The target was beta-L-arabinobiosidase (HypBA2) from Bifidobacterium longum subsp. longum.

Target sequence: TNVDSASKSTTNVAKDADVTGTTYAEKDTNYPAKNAVDGKTVMESFWGTKGSENKTDTLNIKFKDGKQKIDDIRLYFYQSSSSQTISGYAEPANYKLEYQKDDGTWAPIADQVRTPNYAGANYNRIQFTPVETTTIRVTFTPQAGMAVGVKEIEAYNT

Starting antibody Fv, numbered sequentially along each chain: VH: QVQLVQSGAEVKKPGASVKVSCKAFGYTFTGHYLHWVRQAPGQGLEWVGWINPNSGDTNYAQKFQGRVTMTRDTSISTAYMELSRLRSDDTAVYYCARVRWGYDAFDIWGQGTMVTVSS VL: DIQMTQSPSSVSASVGDRVTIACRASQSISSWLNWYQQRPGKAPQLLIYAASSLQSGVPSRFSGSGSGTDFTLTINSLQPEDFATYYCQQSYYTPWTFGGGTKLEIK

Here is the predicted structure of the unmutated complex.
């Protein structure tokens, strides 16, 4: 029997996370970083980088319940369309995932399987060798002439 | 087997252009960025830029902006790098390299293409 | 741009020796640091990615360490095939940049 599989969490541990340390923070945009962890994947609730002069921007996610074991991150991007009033957003050209080690230093998340391979326009699932951490961060490189909008980031132990 | 195979050596005069090809085998061409890196004789490695073969988007080192054009033909799984207004300090071996997904490291390299620029 | 400083520029060593090669970034690159081996007349080959992760097929005598700005490649018990030039490379921020290389020569 799979008693160990019954102990796995289906809880999104990134929900309501502390986003302090996010570049281009709440004071710099109308689409604050807390929108990426509010549990909503709807079009108007996103962290947006429009107006940022940075070459990349980083979303910092400190789990509210401290150290967690995770192996599955889900990213939901906002993209502008003809049916929406908010312009200039597209999925990033690249995103980098890191976790914070116990000594406070950062390491890339290893052995990733991304679905889809490049940033998809909306939903992206990243599975990886489990890490135990209090904090993850994701650094986004935008497409030329565009900004990045993150509707939600979720983290799971699956 | 996964590999990148590049076009042959080129000899050019200053002011000319060169176009180097890089054909991918053994993996889904549009599933990975391709980068170009050069190495002058006896020197280290220098990054030129990348292309996303899926979208055609590019990013070039500022040193090459305005002189380099990276393109691809997805029907034959081939990327190209064209460098114009050549000068003697462009003499180098030019490599294409595939980026390992998620780690941003060059896991597969082409064999290199020597471009010699001489007056 | 991020400058990568590699030392020493060359090292002479014997089979069986332990060698360390240093790489310093001009600003923090977290752990986005790769190491490559280049044998004469050949393209570079990936050894280490993400500062310390060993590429598949690379012997365990190679190891990497460090984060932030200071990184080290260690080769334990050198073998004849290890005499080559080694490059560090940051992939944190474009343009991606390489160290100047370390040529490892037989003593």
């Amino acid at each position: 029997t799979n008693v160990d599989s019954a102990s796995k969490s289906t809880t999104n541990v990134a929900k309501d996370a502390d986003v302090t340390g996010t570049t281009y923070a709440e004071k710099d945009t109308n689409y604050p970083a807390k929108n990426a962890v509010d549990g909503k994947t709807v079009m108007e609730s996103f962290w947006g980088t429009k107006g940022s002069e940075n070459k990349t921007d980083t979303l910092n996610i400190k789990f509210k319940d401290g150290k967690q074991k995770i192996d599955d991150i889900r990213l939901y991007f906002y993209q502008s369309s003809s049916s929406q009033t908010i312009s200039g957003y597209a999925e990033p050209a690249n995103y980098k995932l890191e976790y914070q080690k116990d000594d406070g230093t950062w390491a890339p998340i290893a052995d990733q399987v991304r679905t889809p391979n490049y940033a998809g326009a909306n939903y992206n699932r990243i599975q990886f060798t489990p890490v135990e951490t209090t904090t993850i961060r994701v650094t986004f490189t935008p497409q030329a002439g565009m900004a990045v909008g993150v509707k939600e980031i979720e983290a799971y132990n699956t | 087997q996964v590999q990148l195979v590049q076009s042959g050596a080129e000899v050019k005069k200053p002011g000319a252009s060169v176009k180097v090809s890089c054909k991918a085998f053994g993996y889904t061409f549009t599933g990975h960025y391709l980068h170009w890196v050069r190495q002058a004789p006896g020197q280290g490695l220098e990054w030129v830029g990348w292309i996303n073969p899926n979208s055609g988007d590019t990013n070039y080192a500022q040193k090459f902006q305005g002189r380099v054009t990276m393109t691809r033909d997805t029907s034959i799984s081939t990327a190209y790098m064209e460098l114009s207004r050549l000068r003697s300090d462009d003499t180098a071996v030019y490599y294409c390299a595939r980026v390992r997904w998620g780690y941003d490291a060059f896991d597969i390299w082409g064999q290199g293409t020597m471009v010699t620029v001489s007056s | 741009d991020i400058q990568m400083t590699q030392s020493p520029s060359s090292v002479s060593a014997s089979v069986g020796d332990r060698v360390t090669i240093a790489c310093r970034a001009s600003q923090s690159i977290s752990s986005w640091l790769n190491w490559y081996q280049q044998r004469p007349g050949k393209a570079p080959q990936l050894l280490i990615y993400a500062a310390s992760s060993l590429q598949s097929g690379v012997p365990s005598r190679f190891s990497g360490s460090g984060s932030g700005t200071d990184f080290t490649l260690t080769i334990n018990s050198l073998q004849p095939e290890d005499f080559a030039t080694y490059y560090c490379q940051q992939s944190y921020y474009t343009p991606w940049t390489f160290g100047g290389g370390t040529k490892l020569e037989i003593k």

All structures and binding effects here came from computational predictions, and none was measured.

The first variant changed light-chain S to D at position 28 and W to Y at position 32. With these in place, predicted binding was far worse. Light-chain W32 had rested against target K96, E98 and P108 and hydrogen-bonded to E98, while light-chain S28 had no stable contact. The variant could not be placed reliably on the target, so neither replacement could be blamed alone. The starting design remained the parent sequence.

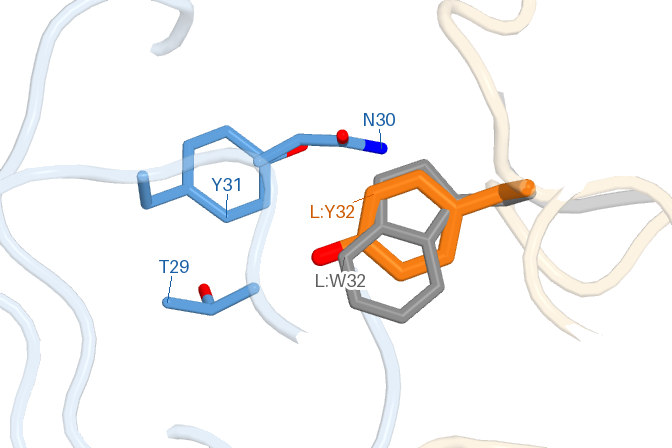
Light-chain W to Y at position 32 near target T29, N30 and Y31, with the old binder overlaid on the new pose, the old side chain gray, the new orange and target residues blue. Throughout, dashed lines are the polar contacts of just the one model drawn; the text follows the consensus of the predictions, so the two can differ.

Introducing light-chain Q to E at position 27, S to R at position 53 and Y to W at position 92 raised predicted binding. Light-chain Y92 had only grazed target K96, whereas tryptophan packed against both K96 and T139. Light-chain R53 brushed target A110, and light-chain position 27 stayed unengaged. The broader ring may have helped, though it was not isolated. This became the parent sequence.

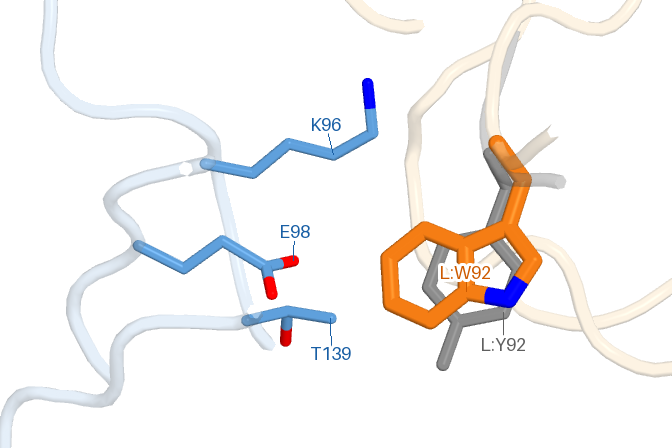
Light-chain Y to W at position 92, with target K96, E98 and T139.

Against the target, heavy-chain N to D at position 54, with light-chain W to Y at position 32 and T to Y at position 94, made for a worse predicted binder. Heavy-chain D54 added a hydrogen bond to target Y118. Light-chain Y32 kept the packing but lost the bond to target E98, and heavy-chain Y33 lost its bond to target A93. Those losses perhaps outweighed the gain.

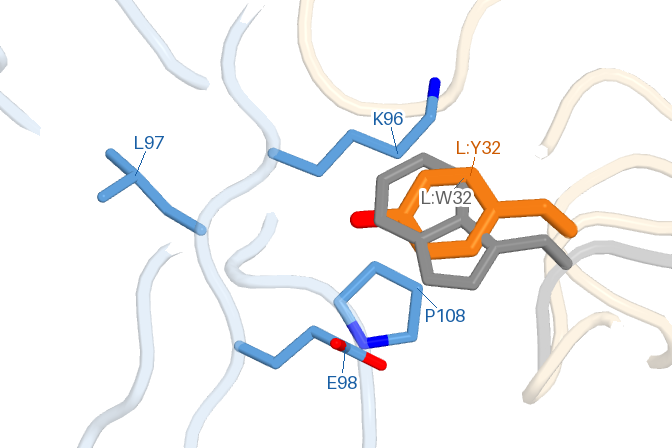
Light-chain W to Y at position 32, with target K96, E98 and P108.

With heavy-chain W to Y at position 101 and light-chain T to Y at position 94, the antibody was expected to bind worse. The heavy-chain ring left target Y118 for Q112, V113 and R114, keeping N117. Light-chain Y94 reached target N94 and T141, but light-chain S30 and S31 lost hydrogen bonds, suggesting a costly rearrangement.

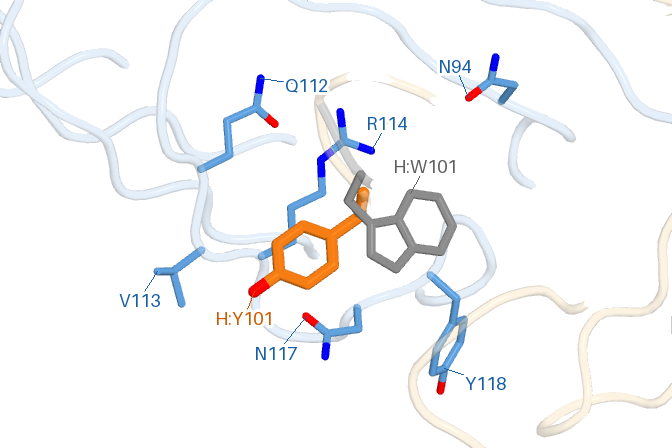
Heavy-chain W to Y at position 101, with target Q112, R114, N117 and Y118.

Introducing light-chain W to Y at position 32, T to Y at position 94 and W to Y at position 96 left predicted binding about the same. The latter two positions, previously idle, hydrogen-bonded to target N94, while light-chain position 32 traded its bond to target E98 for the backbone of L97. Gains and losses apparently balanced, and the parent sequence stayed.

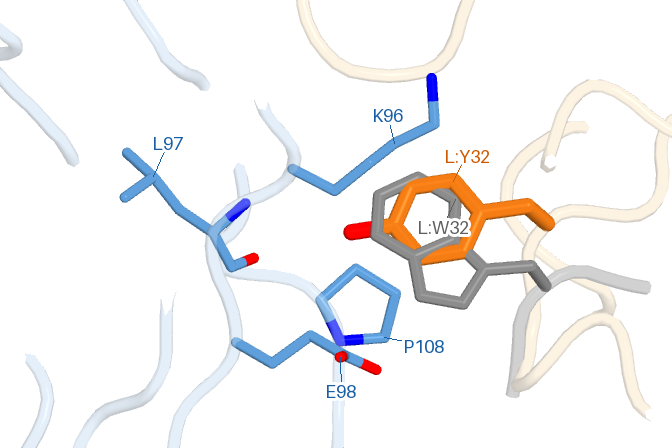
Light-chain W to Y at position 32, with target K96, L97, E98 and P108.

Heavy-chain D to N at position 57, with light-chain W to Y at position 32 and T to Y at position 94, made for an essentially unchanged binder in the model. Heavy-chain position 57 had no lasting contact either way, and light-chain Y94 merely skimmed target N94. Light-chain Y32 lacked the bond to target E98, so the contacts did not explain why predicted binding held.

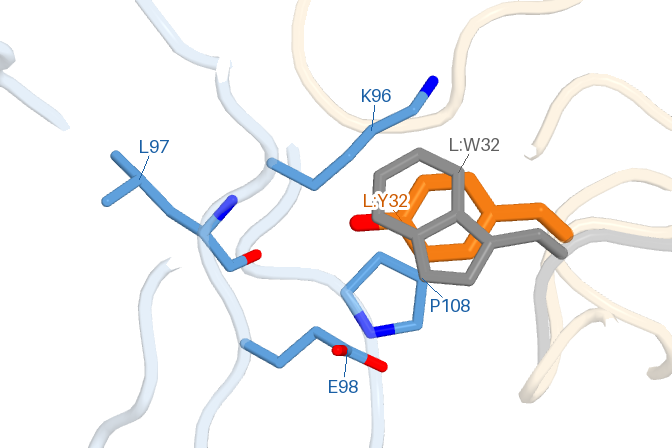
Light-chain W to Y at position 32, beside target K96, E98 and P108.

With heavy-chain R to W at position 100 and W to Y at position 101, the antibody was predicted to bind better. Heavy-chain position 100 gave up a salt bridge to target D111 and found no new partner. This time heavy-chain Y101 stayed against target N117 and Y118, while heavy-chain H32 and D104 gained hydrogen bonds to target N117 and N94, respectively. The benefit may have been indirect, through how the loop settled. This became the parent sequence.

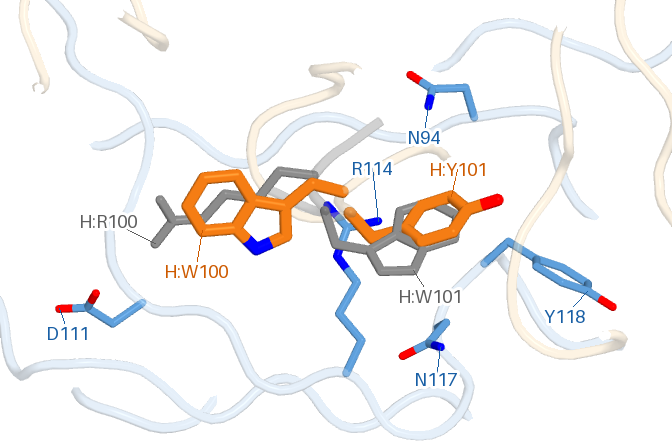
Heavy-chain R to W at position 100 and W to Y at position 101, with target D111, N117 and Y118.

Heavy-chain H to Y at position 32 and G to A at position 102, with light-chain W to Y at position 32 and T to Y at position 94, made for a worse predicted binder. Heavy-chain A102 packed against target Q112, and light-chain Y94 bonded to target N94. However, heavy-chain Y32 lacked the hydrogen bond to target N117, and light-chain Y32 the one to target E98, which together may have cost more.

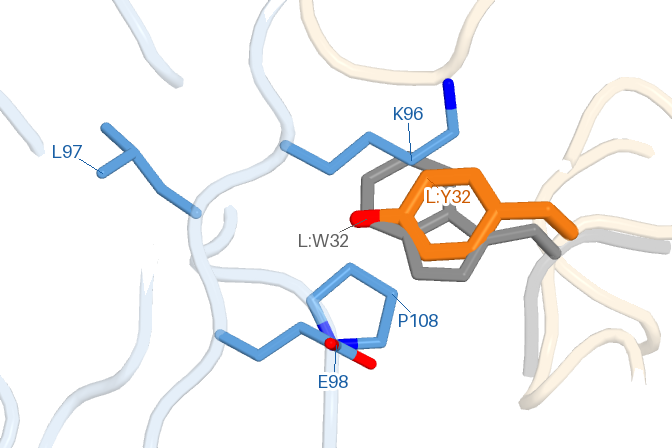
Light-chain W to Y at position 32, near target K96, E98 and P108.

Introducing heavy-chain H to Y at position 32 and Y to H at position 101, plus light-chain T to Y at position 94, left modelled binding roughly level. Heavy-chain Y32 kept the bond to target N117, the heavy-chain H101 backbone bonded to target R114, and light-chain Y94 bonded to target N94. Bonds lost from heavy-chain N52 and D104 possibly offset this, and nothing was carried forward.

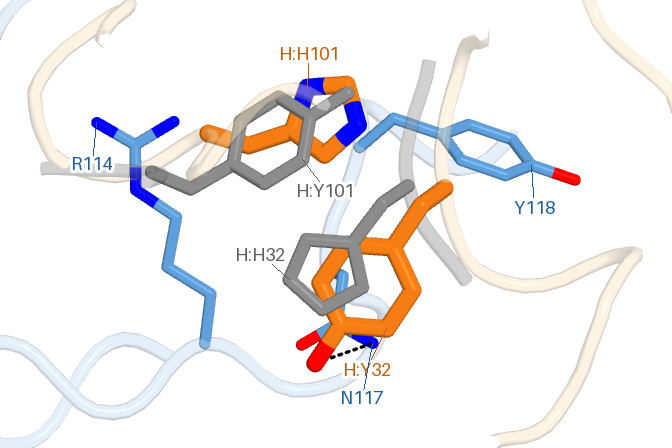
Heavy-chain H to Y at position 32 and Y to H at position 101, with target R114, N117 and Y118.

With heavy-chain Y to F at position 33, and light-chain W to Y at position 32 and T to Y at position 94, expected binding was about the same. Heavy-chain F33 still lay against target Y118, suggesting the hydroxyl was dispensable here. Light-chain Y32 lost the bond to target E98, while light-chain Y94 added packing against target T141. The parent sequence stayed.

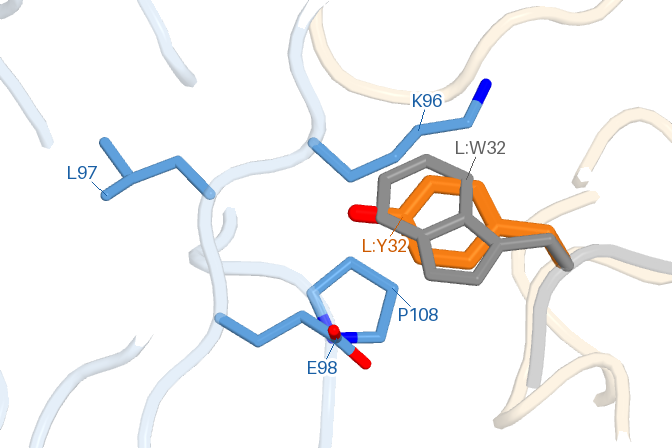
Light-chain W to Y at position 32, alongside target K96, E98 and P108.

Introducing light-chain W to H at position 92 alone lowered predicted binding sharply. Tryptophan had covered target K96 and T139, and histidine yielded no trustworthy complex. The smaller, more polar ring probably offered too little surface to the lysine's hydrocarbon stem.

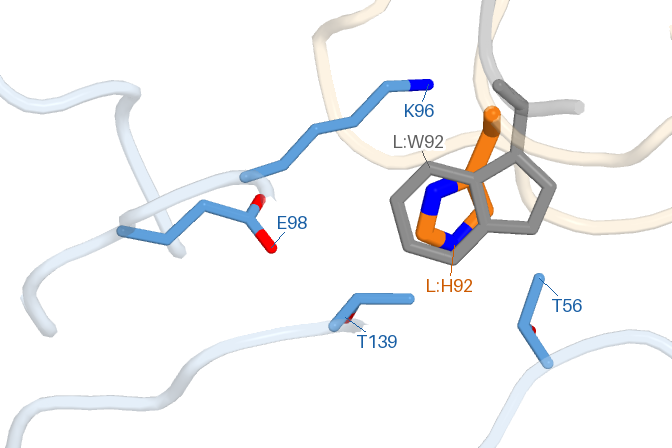
Light-chain W to H at position 92, with target K96, E98 and T139.

Heavy-chain Y to H at position 101 and G to A at position 102, with light-chain T to Y at position 94, made for a better predicted binder. Heavy-chain H101 kept the ring packing and added a backbone bond to target R114. Alanine packed against target Q112 and R114, which glycine had hardly reached, and heavy-chain Y103 gained bonds to the target backbone. Light-chain Y94 engaged target N94 and T141. Each replacement had appeared earlier without improvement, so the combination seemed to matter. This became the parent sequence.

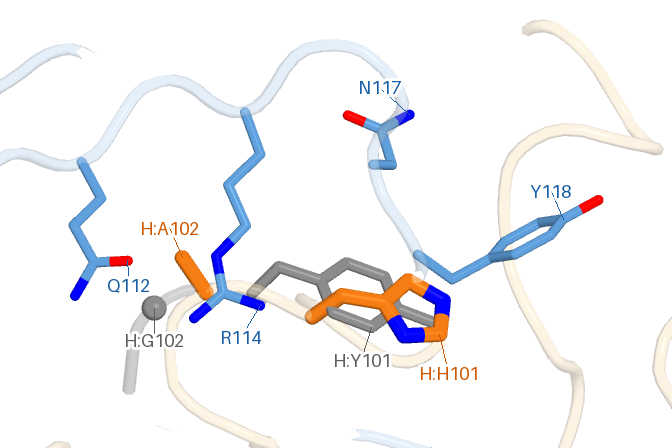
Heavy-chain Y to H at position 101 and G to A at position 102, with target Q112, R114, N117 and Y118.

With heavy-chain Y to H at position 33 and H to L at position 101, predicted binding stayed about level. Heavy-chain position 33 shifted from target Y118 to A93. Leucine kept target Y118 but exchanged R114 and N117 for N94. This looked like an even trade, and the parent sequence was retained.

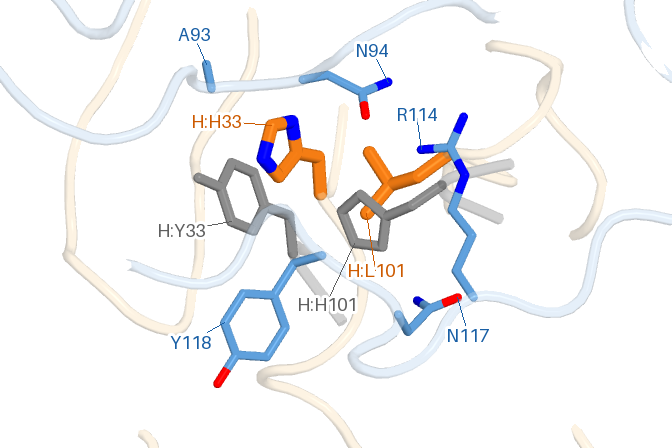
Heavy-chain Y to H at position 33 and H to L at position 101, with target A93, N94 and Y118.

Introducing light-chain S to R at position 30 greatly lowered predicted binding. Serine had hydrogen-bonded to target E98. Arginine formed a salt bridge there and bonded to target T58 and T139, but also pressed against the positively charged target R137. Repulsion, along with lost heavy-chain contacts, plausibly outweighed the new bonds.

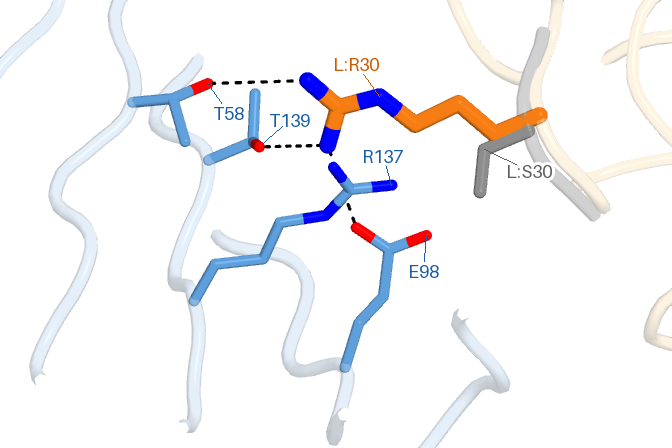
Light-chain S to R at position 30, with target T58, E98, R137 and T139.

The best design was therefore the twelfth variant, predicted to bind far better than the start, with a confidently modelled interface. It carried heavy-chain W100, H101 and A102, and light-chain E27, R53, W92 and Y94.

Final sequence: VH: QVQLVQSGAEVKKPGASVKVSCKAFGYTFTGHYLHWVRQAPGQGLEWVGWINPNSGDTNYAQKFQGRVTMTRDTSISTAYMELSRLRSDDTAVYYCARVWHAYDAFDIWGQGTMVTVSS VL: DIQMTQSPSSVSASVGDRVTIACRASESISSWLNWYQQRPGKAPQLLIYAASRLQSGVPSRFSGSGSGTDFTLTINSLQPEDFATYYCQQSWYYPWTFGGGTKLEIK

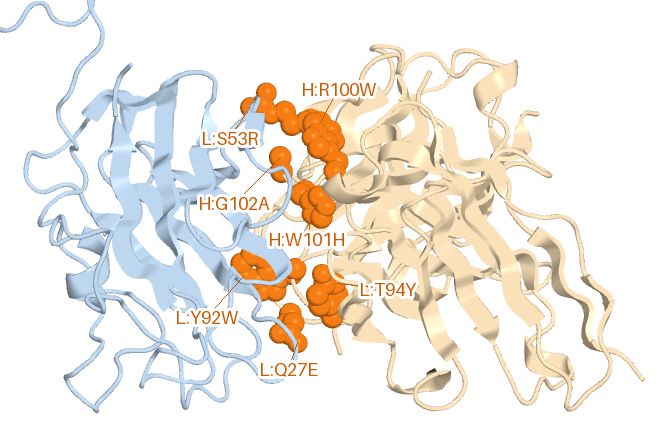
The final complex, with the target pale blue, the binder pale orange and side chains differing from the start as orange spheres.

Overall, the predictions favored broad aromatic rings around target K96: light-chain W92, and light-chain W32 with its hydrogen bond to target E98. Heavy-chain D104 supplied the negative charge for that lysine. Along target I109 to Y118, they favored heavy-chain H101, a small A102 and a hydrogen-bonding Y103, supported by the rings of heavy-chain H32 and Y33. In that combination, light-chain Y94 suited target N94 and T141. They argued most clearly against histidine at light-chain position 92 and against arginine at light-chain position 30, where a small polar side chain fitted. Tyrosine at light-chain position 32 was sometimes tolerated, but was never part of a predicted improvement.